The target was methylated-DNA--protein-cysteine methyltransferase from Actinomycetes.

Target sequence: MDSPIGPLTLLASPRGLTHILFGAGESTDSPIVTQTQRELEEYFAGRRQEFTVPLDWGAATGFRHRVQRHLLSIEYGQTSHYGEIAAALGKPGAARAVGSGCRTNPLPIVVPCHRVLRADGSLGGYAGGLAAKEYLLGVEGLHLAVPHRS

Starting minibinder sequence: EYIIRVEAVYNKDGKLLKVEIKPDEEVKEIAKELREPLRRILNDEDENEAYEELEEIIEKHGYEGDIDMDKYMYLKGGEVYMVMKLEIKLRKKQ

Structure prediction before any mutation:
Amino acid sequence: MDSPIGPLTLLASPRGLTHILFGAGESTDSPIVTQTQRELEEYFAGRRQEFTVPLDWGAATGFRHRVQRHLLSIEYGQTSHYGEIAAALGKPGAARAVGSGCRTNPLPIVVPCHRVLRADGSLGGYAGGLAAKEYLLGVEGLHLAVPHRS
Amino acid sequence: EYIIRVEAVYNKDGKLLKVEIKPDEEVKEIAKELREPLRRILNDEDENEAYEELEEIIEKHGYEGDIDMDKYMYLKGGEVYMVMKLEIKLRKKQ
């Protein structure tokens, strides 16, 4: 599908959405993908704050998966920090490992890894690139300073 | 400044299929010491502790390290693969 952050490829199983890939590609022909497309269009238009499409995490386990599940608790228009998430998951000091969980998120946008910032309020990283992360935050009414300090 | 490049490829189930570590020649011995903490990072095994060990090794050699992770997924033959790339940038400590 086309989007303000570039083309997106949507993959699903019979149980739910499995991947959102940055870039053009062949999306799964399924009602789950049709629902995801509609919800993403509504989100980008500022008309949707929460996604209802079912998610299929497959056999995912480990700390990165725990991070990714935790991201669902960060509400629309709000942010968290890598260190706060680490503490919430019982591993204070594990901010870099939280970053790994965010970067490996198979379901960006729907699972809101773009809402996680560095402690100083700067963007950190994003699998879709920092311009996309900034755009998504802007959709949600969050306008961060460009990472340029003058 | 010297760079150690790491590339790992995973299948759809998260199983590691391939790892490649390409250091600049000047830091080749440092890269050998980083293999075990890198293995743990790439396999999501005590990753926080592994990053701490990686930083301790870099500092022991008189460097400071900056670690960038990039990830992308692709389709090949109807299967999803994930590529994880790490760049470890080493600068001599002043």

All structures and binding changes described here were computed predictions, not measurements.

The Glu47Gln+Met82Gln variant of the binder was predicted to lose much affinity relative to the starting design. Glu47, in helix 2, had formed a salt bridge with target Arg64 and a hydrogen bond with target Ser100, while Met82, in strand 4, rested against target Thr104. The edits removed a charge and a nonpolar contact, but the modelled complex was too uncertain to show which mattered.

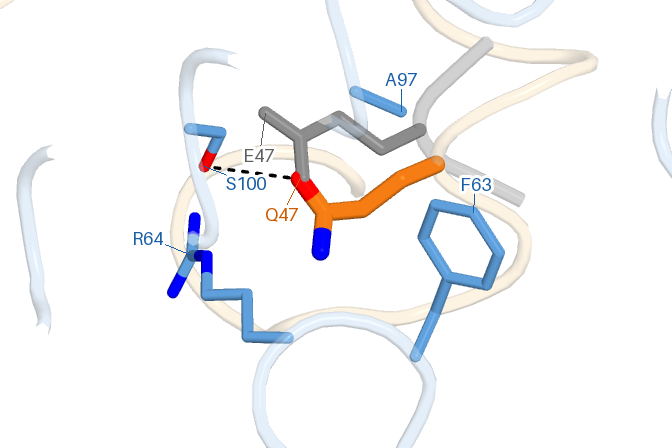
Glu47Gln near target Arg64 and Ser100, with the old side chain gray, the new one orange and target residues blue. The close-ups each come from a single predicted structure, whose polar contacts are dashed; some don't hold up in repeat predictions, and the text doesn't count them.

With Leu42Val+Asp44Gln, the binder appeared in the prediction to bind less tightly. Leu42, in helix 1, had only grazed target Arg64, whereas loop residue Asp44 hydrogen-bonded to the backbone of target Phe63 and Arg64. The longer, neutral glutamine may have suited that backbone poorly, although the candidate could not be placed reliably.

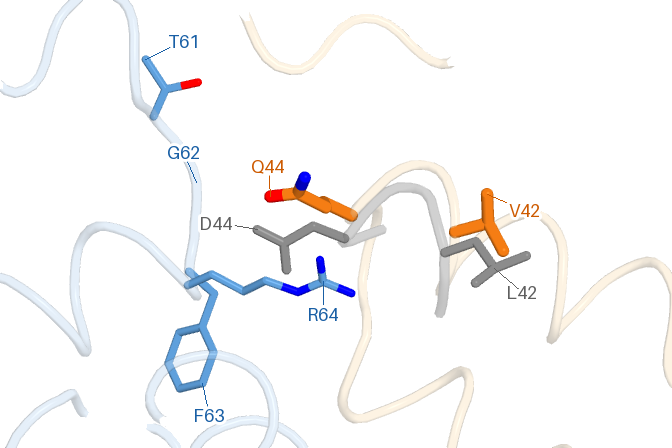
Leu42Val+Asp44Gln beside target Phe63 and Arg64.

As for Met69Lys+Met73Ser, the modelled binder ended up binding worse. In strand 3, Met69 had lain against target Ser100 and Arg103, and Met73 against target His19, Leu21 and Pro106. Lys69 merely brushed target Arg103, perhaps through charge repulsion, and the small Ser73 scarcely reached target Leu21.

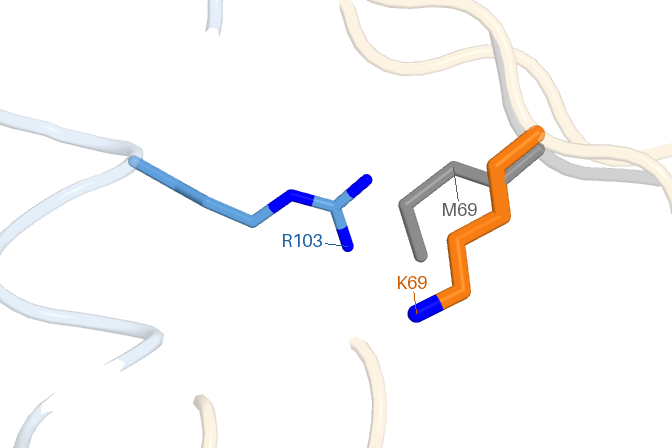
Met69Lys near target Arg103, with the old binder overlaid on the new pose.

Introducing Asp70Tyr+Val80Ser gave a steep decline in predicted binding. Tyrosine could not reproduce the salt bridge between Asp70, in strand 3, and target Arg103, while serine replaced a nonpolar strand 4 side chain that had touched target His19. No dependable arrangement emerged to reveal new contacts.

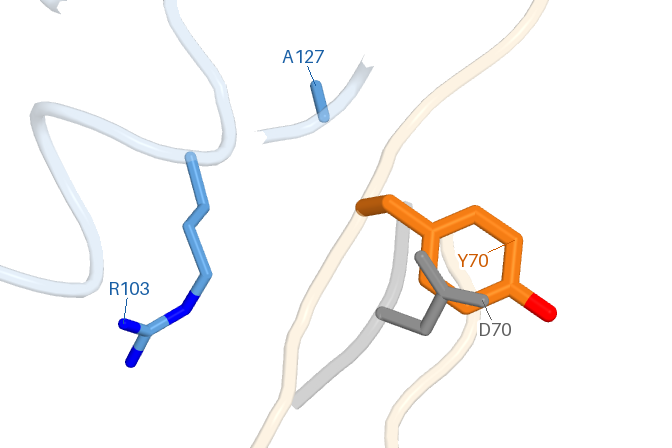
Asp70Tyr with target Arg103 and Ala127.

Due to Asp70Tyr+Leu75Asp, the computed interaction was severely undermined. The charge facing target Arg103 was again removed, and Leu75, in strand 3, gave way to a carboxylate beside the nonpolar target Leu11. Either change could have been costly, and the binder's placement was uncertain.

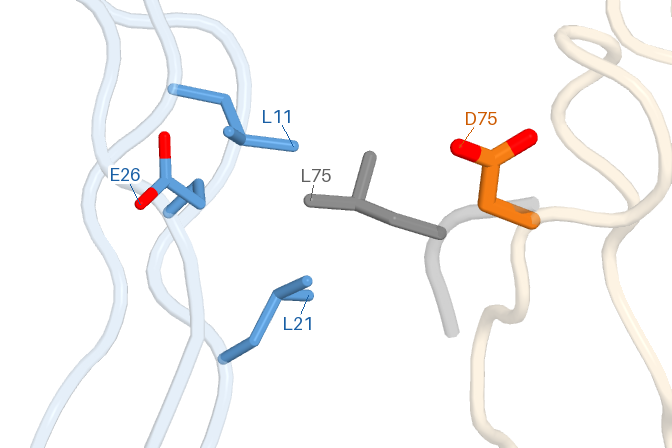
Leu75Asp with target Leu11, Leu21 and Glu26.

The Asp44Trp+Met73Leu variant was expected to lose considerable affinity. Tryptophan lacked the carboxylate suited to the backbone of target Phe63 and Arg64, and branched leucine may have fitted target His19, Leu21 and Pro106 less well than flexible methionine. Without a trustworthy complex, both explanations remained tentative.

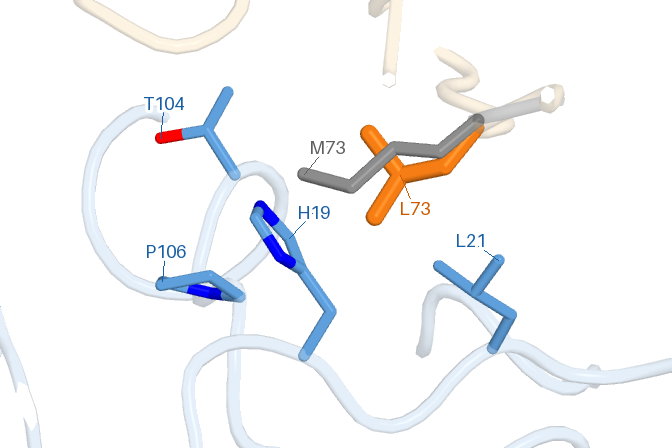
Met73Leu among target His19, Leu21 and Pro106.

With Asn48Tyr+Val80Ala, the modelled binder appeared to bind far less tightly. Asn48, in helix 2, had contacted target Ala94. A ring might have crowded that site, while alanine offered less surface to target His19, but the new geometry was unresolved.

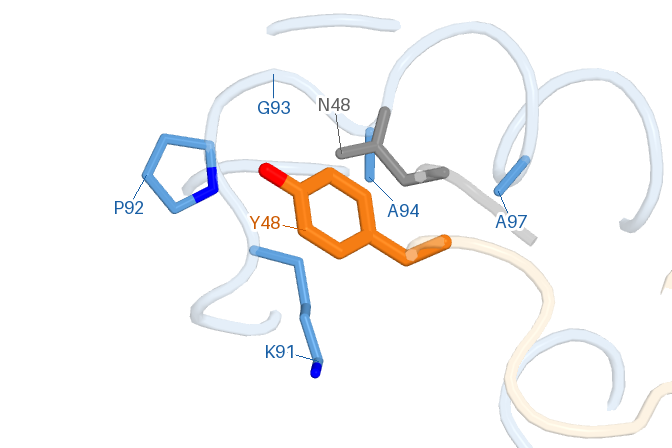
Asn48Tyr near target Lys91, Ala94 and Ala97.

As for Asp44Tyr+Asn48Gly, predicted binding ended up much worse, and the starting design remained the current lead. The candidate, which found no convincing placement, lacked both the aspartate that bonded to the target backbone and the side chain that met target Ala94. Glycine may also have loosened helix 2.

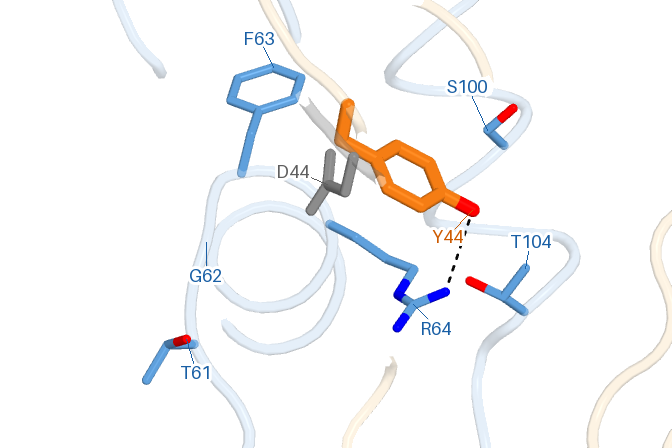
Asp44Tyr beside target Gly62, Phe63 and Arg64.

Introducing Asn48Glu+Tyr72Asn brought an improvement in predicted binding, and both edits entered the current lead. Where Asn48 had touched only target Ala94, Glu48 also reached target Gly93, hydrogen-bonded to the backbone of target Arg96 and Ala97, and formed a salt bridge with that arginine. Carboxylates suit the exposed backbone amides at the start of a helix, which plausibly explained the gain. Position 72, in strand 3, made no lasting contact before or after, though its contribution was not isolated.

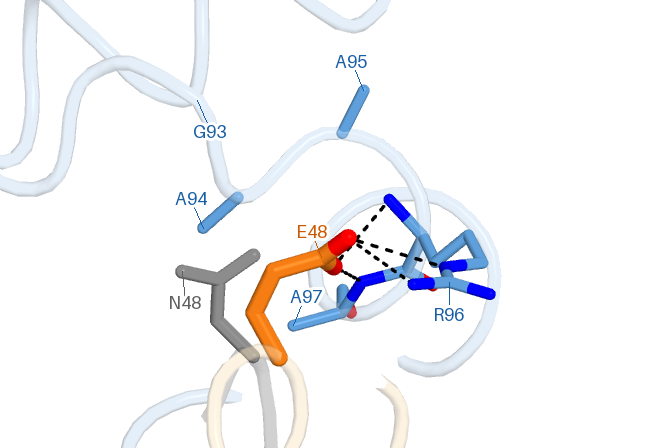
Asn48Glu with target Gly93 through Ala97.

Due to Asp13Arg+Met82Ile, the predicted interaction was greatly weakened relative to the current lead. Binder loop position 13 had no stable target contact in either form. Ile82 lost methionine's contact with target Thr104, possibly through shorter reach, while Glu48 loosened its hold on target Arg96 and Leu75 left target Leu11.

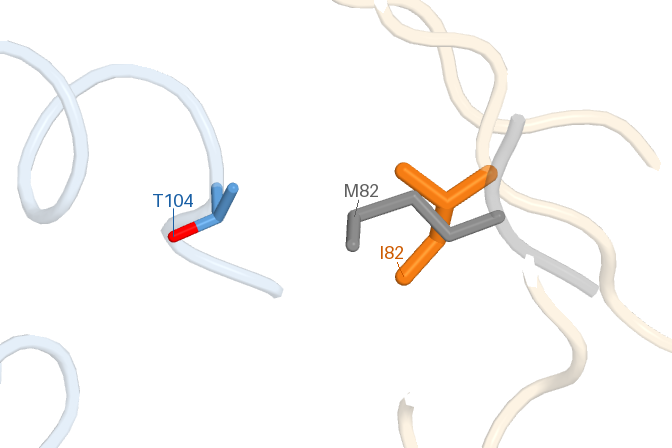
Met82Ile beside target Thr104.

The Glu48Asp+Tyr51Phe variant was predicted to lose a great deal of affinity. Asp48 retained contact with target Ala94 but lost the backbone hydrogen bonds and salt bridge, suggesting that charge without length was insufficient. Phe51, in helix 2, leaned on target Arg96 as tyrosine had.

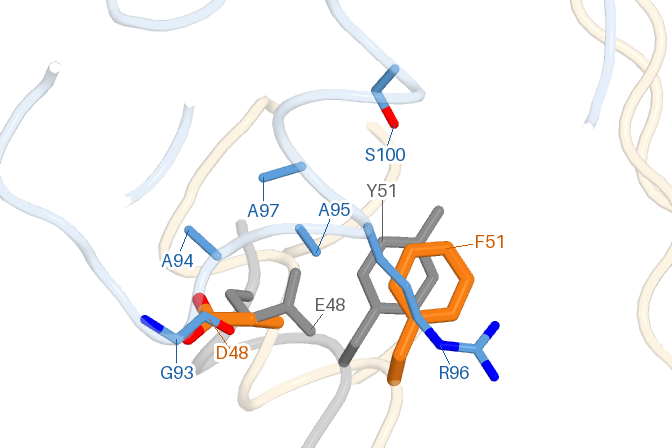
Glu48Asp+Tyr51Phe near target Ala94, Arg96 and Ser100.

With Glu48Asp+Met73Ala, the binder appeared in the model to bind less tightly. Asp48 paired with target Lys91 instead of Arg96 and again missed the backbone. Ala73 gave up methionine's contacts with target Thr104 and Pro106 and only skimmed target Leu21, so both sites probably contributed.

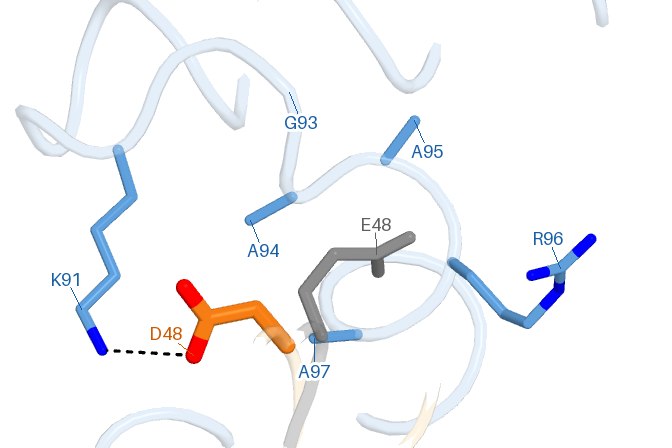
Glu48Asp with target Lys91, Ala94 and Arg96.

As for Glu48Gln+Tyr51Asp, the binder ended up with poorer computed binding. Gln48 had glutamate's length but touched only target Ala94, suggesting that charge mattered too. Asp51, despite its complementary charge, hardly reached target Arg96, against which the aromatic ring had rested.

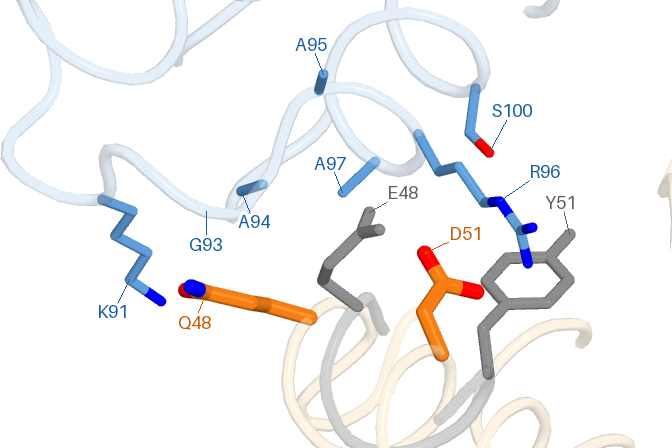
Glu48Gln+Tyr51Asp near target Ala94, Arg96 and Ala97.

Introducing Glu47Ser+Tyr74His produced a decline in predicted binding. The short Ser47 lost the salt bridge to target Arg64 and the hydrogen bond to target Ser100. This seemed the likelier cause, since neither residue at position 74, in strand 3, engaged the target consistently.

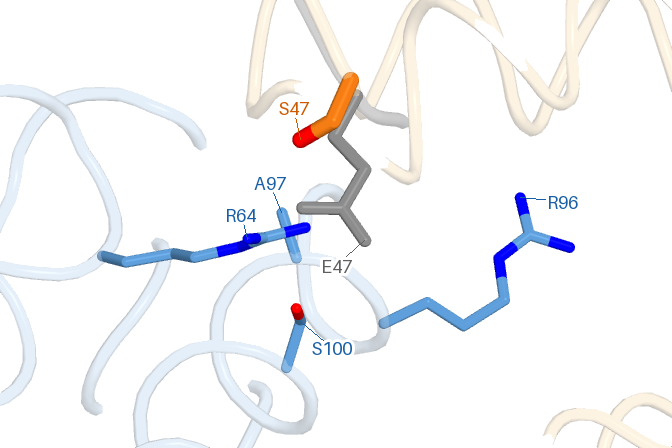
Glu47Ser with target Arg64, Ala97 and Ser100.

After Asp46Asn+Glu55Asp, the modelled interaction was essentially undisturbed, and neither edit was retained. Loop residue 46 lost only a marginal contact with target Lys91. In helix 2, Asp55 preserved the salt bridge to target Arg96, so this position apparently tolerated a shorter acid.

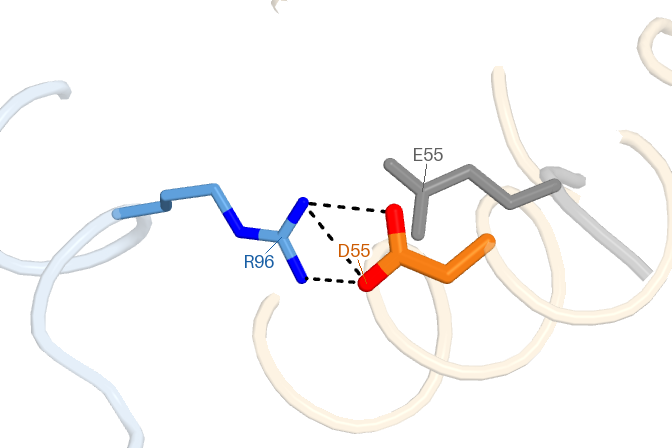
Glu55Asp beside target Arg96.

The Met69Phe+Lys71Ala variant was predicted to gain substantial affinity and became the current lead. In the preceding lead, Met69 had only grazed target Ser100 and Arg103, whereas Phe69 settled against both and against target Thr104. Ala71, also in strand 3, kept lysine's contact with target Arg103 but not Thr104. The broad ring may have covered this target helix better, and removing lysine may have eased repulsion from the arginine, but the effects were not separated.

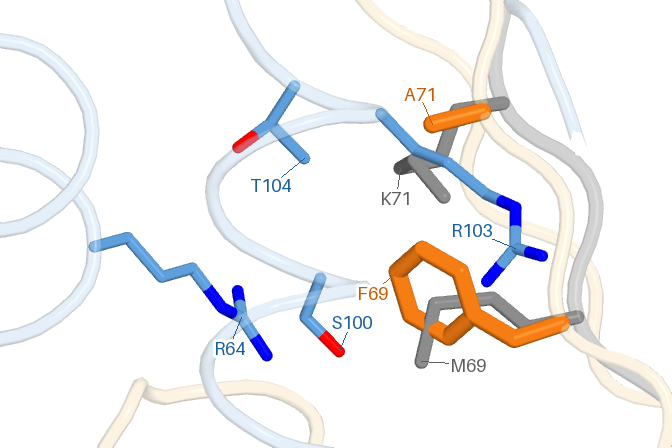
Met69Phe+Lys71Ala with target Ser100, Arg103 and Thr104.

With Tyr74Met+Met82Leu, the modelled binder appeared to bind about as tightly, and the current lead stood. Met74 lost only a glancing contact with target Leu21. Leu82, unlike isoleucine earlier, maintained contact with target Thr104, suggesting that shape mattered alongside nonpolar character.

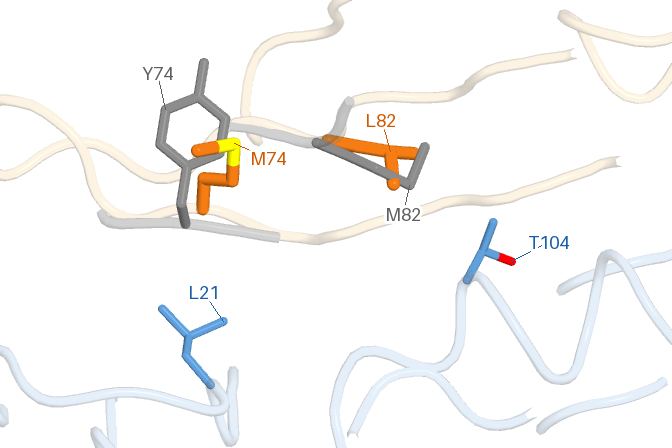
Tyr74Met+Met82Leu near target Leu21 and Thr104.

As for Glu48Val+Phe69Met, predicted binding ended up worse. Val48 touched target Phe63, Lys91 and Ala94 but could not supply glutamate's polar bonds. Met69 made a backbone hydrogen bond to target Arg103 yet lost the ring's contact with target Thor104. Either loss could have explained the decline.

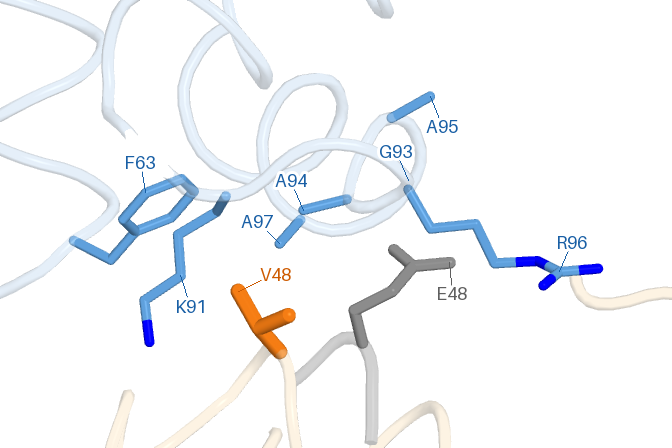
Glu48Val with target Phe63, Lys91, Ala94 and Arg96.

The best design overall carried Asn48Glu+Met69Phe+Lys71Ala+Tyr72Asn and was predicted to bind far better than the starting design, with a confidently modelled interface.

Its sequence was: EYIIRVEAVYNKDGKLLKVEIKPDEEVKEIAKELREPLRRILNDEDEEEAYEELEEIIEKHGYEGDIDFDANMYLKGGEVYMVMKLEIKLRKKQ

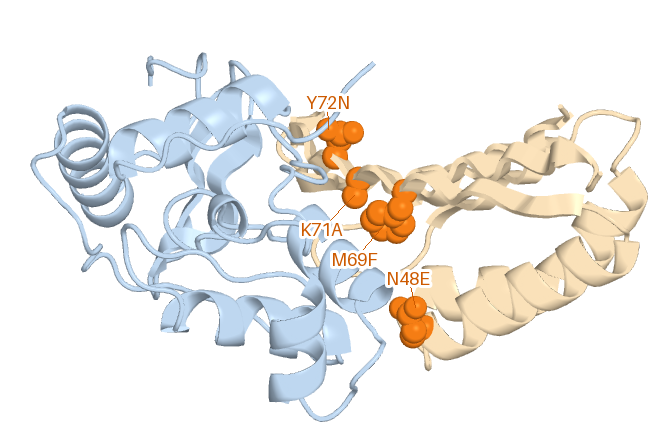
The whole final complex, with the target pale blue, the binder pale orange and side chains differing from the start as orange spheres.

Taken together, the predictions favored acidic binder residues around target Arg64 and Arg96: Asp44 for the backbone of target Phe63 and Arg64, Glu47 for target Arg64 and Ser100, Glu48 for target Arg96 and the adjoining backbone, and either acid at 55. They also favored aromatic rings at binder positions 51, against target Arg96, and 69, across target Ser100, Arg103 and Thr104, the latter together with a small, neutral residue at 71. Nonpolar Met73, Leu75, Val80 and methionine or leucine at 82 met target Pro106, Leu11, His19 and Thr104, respectively.

Because edits came in pairs, preferences at single positions remained inferences. Within that limit, the predictions disfavored binders that neutralized Asp44, Glu47, Glu48 or Asp70, shortened Glu48, placed lysine at 69 or isoleucine at 82, replaced Met73, or made the nonpolar strand contacts small or polar.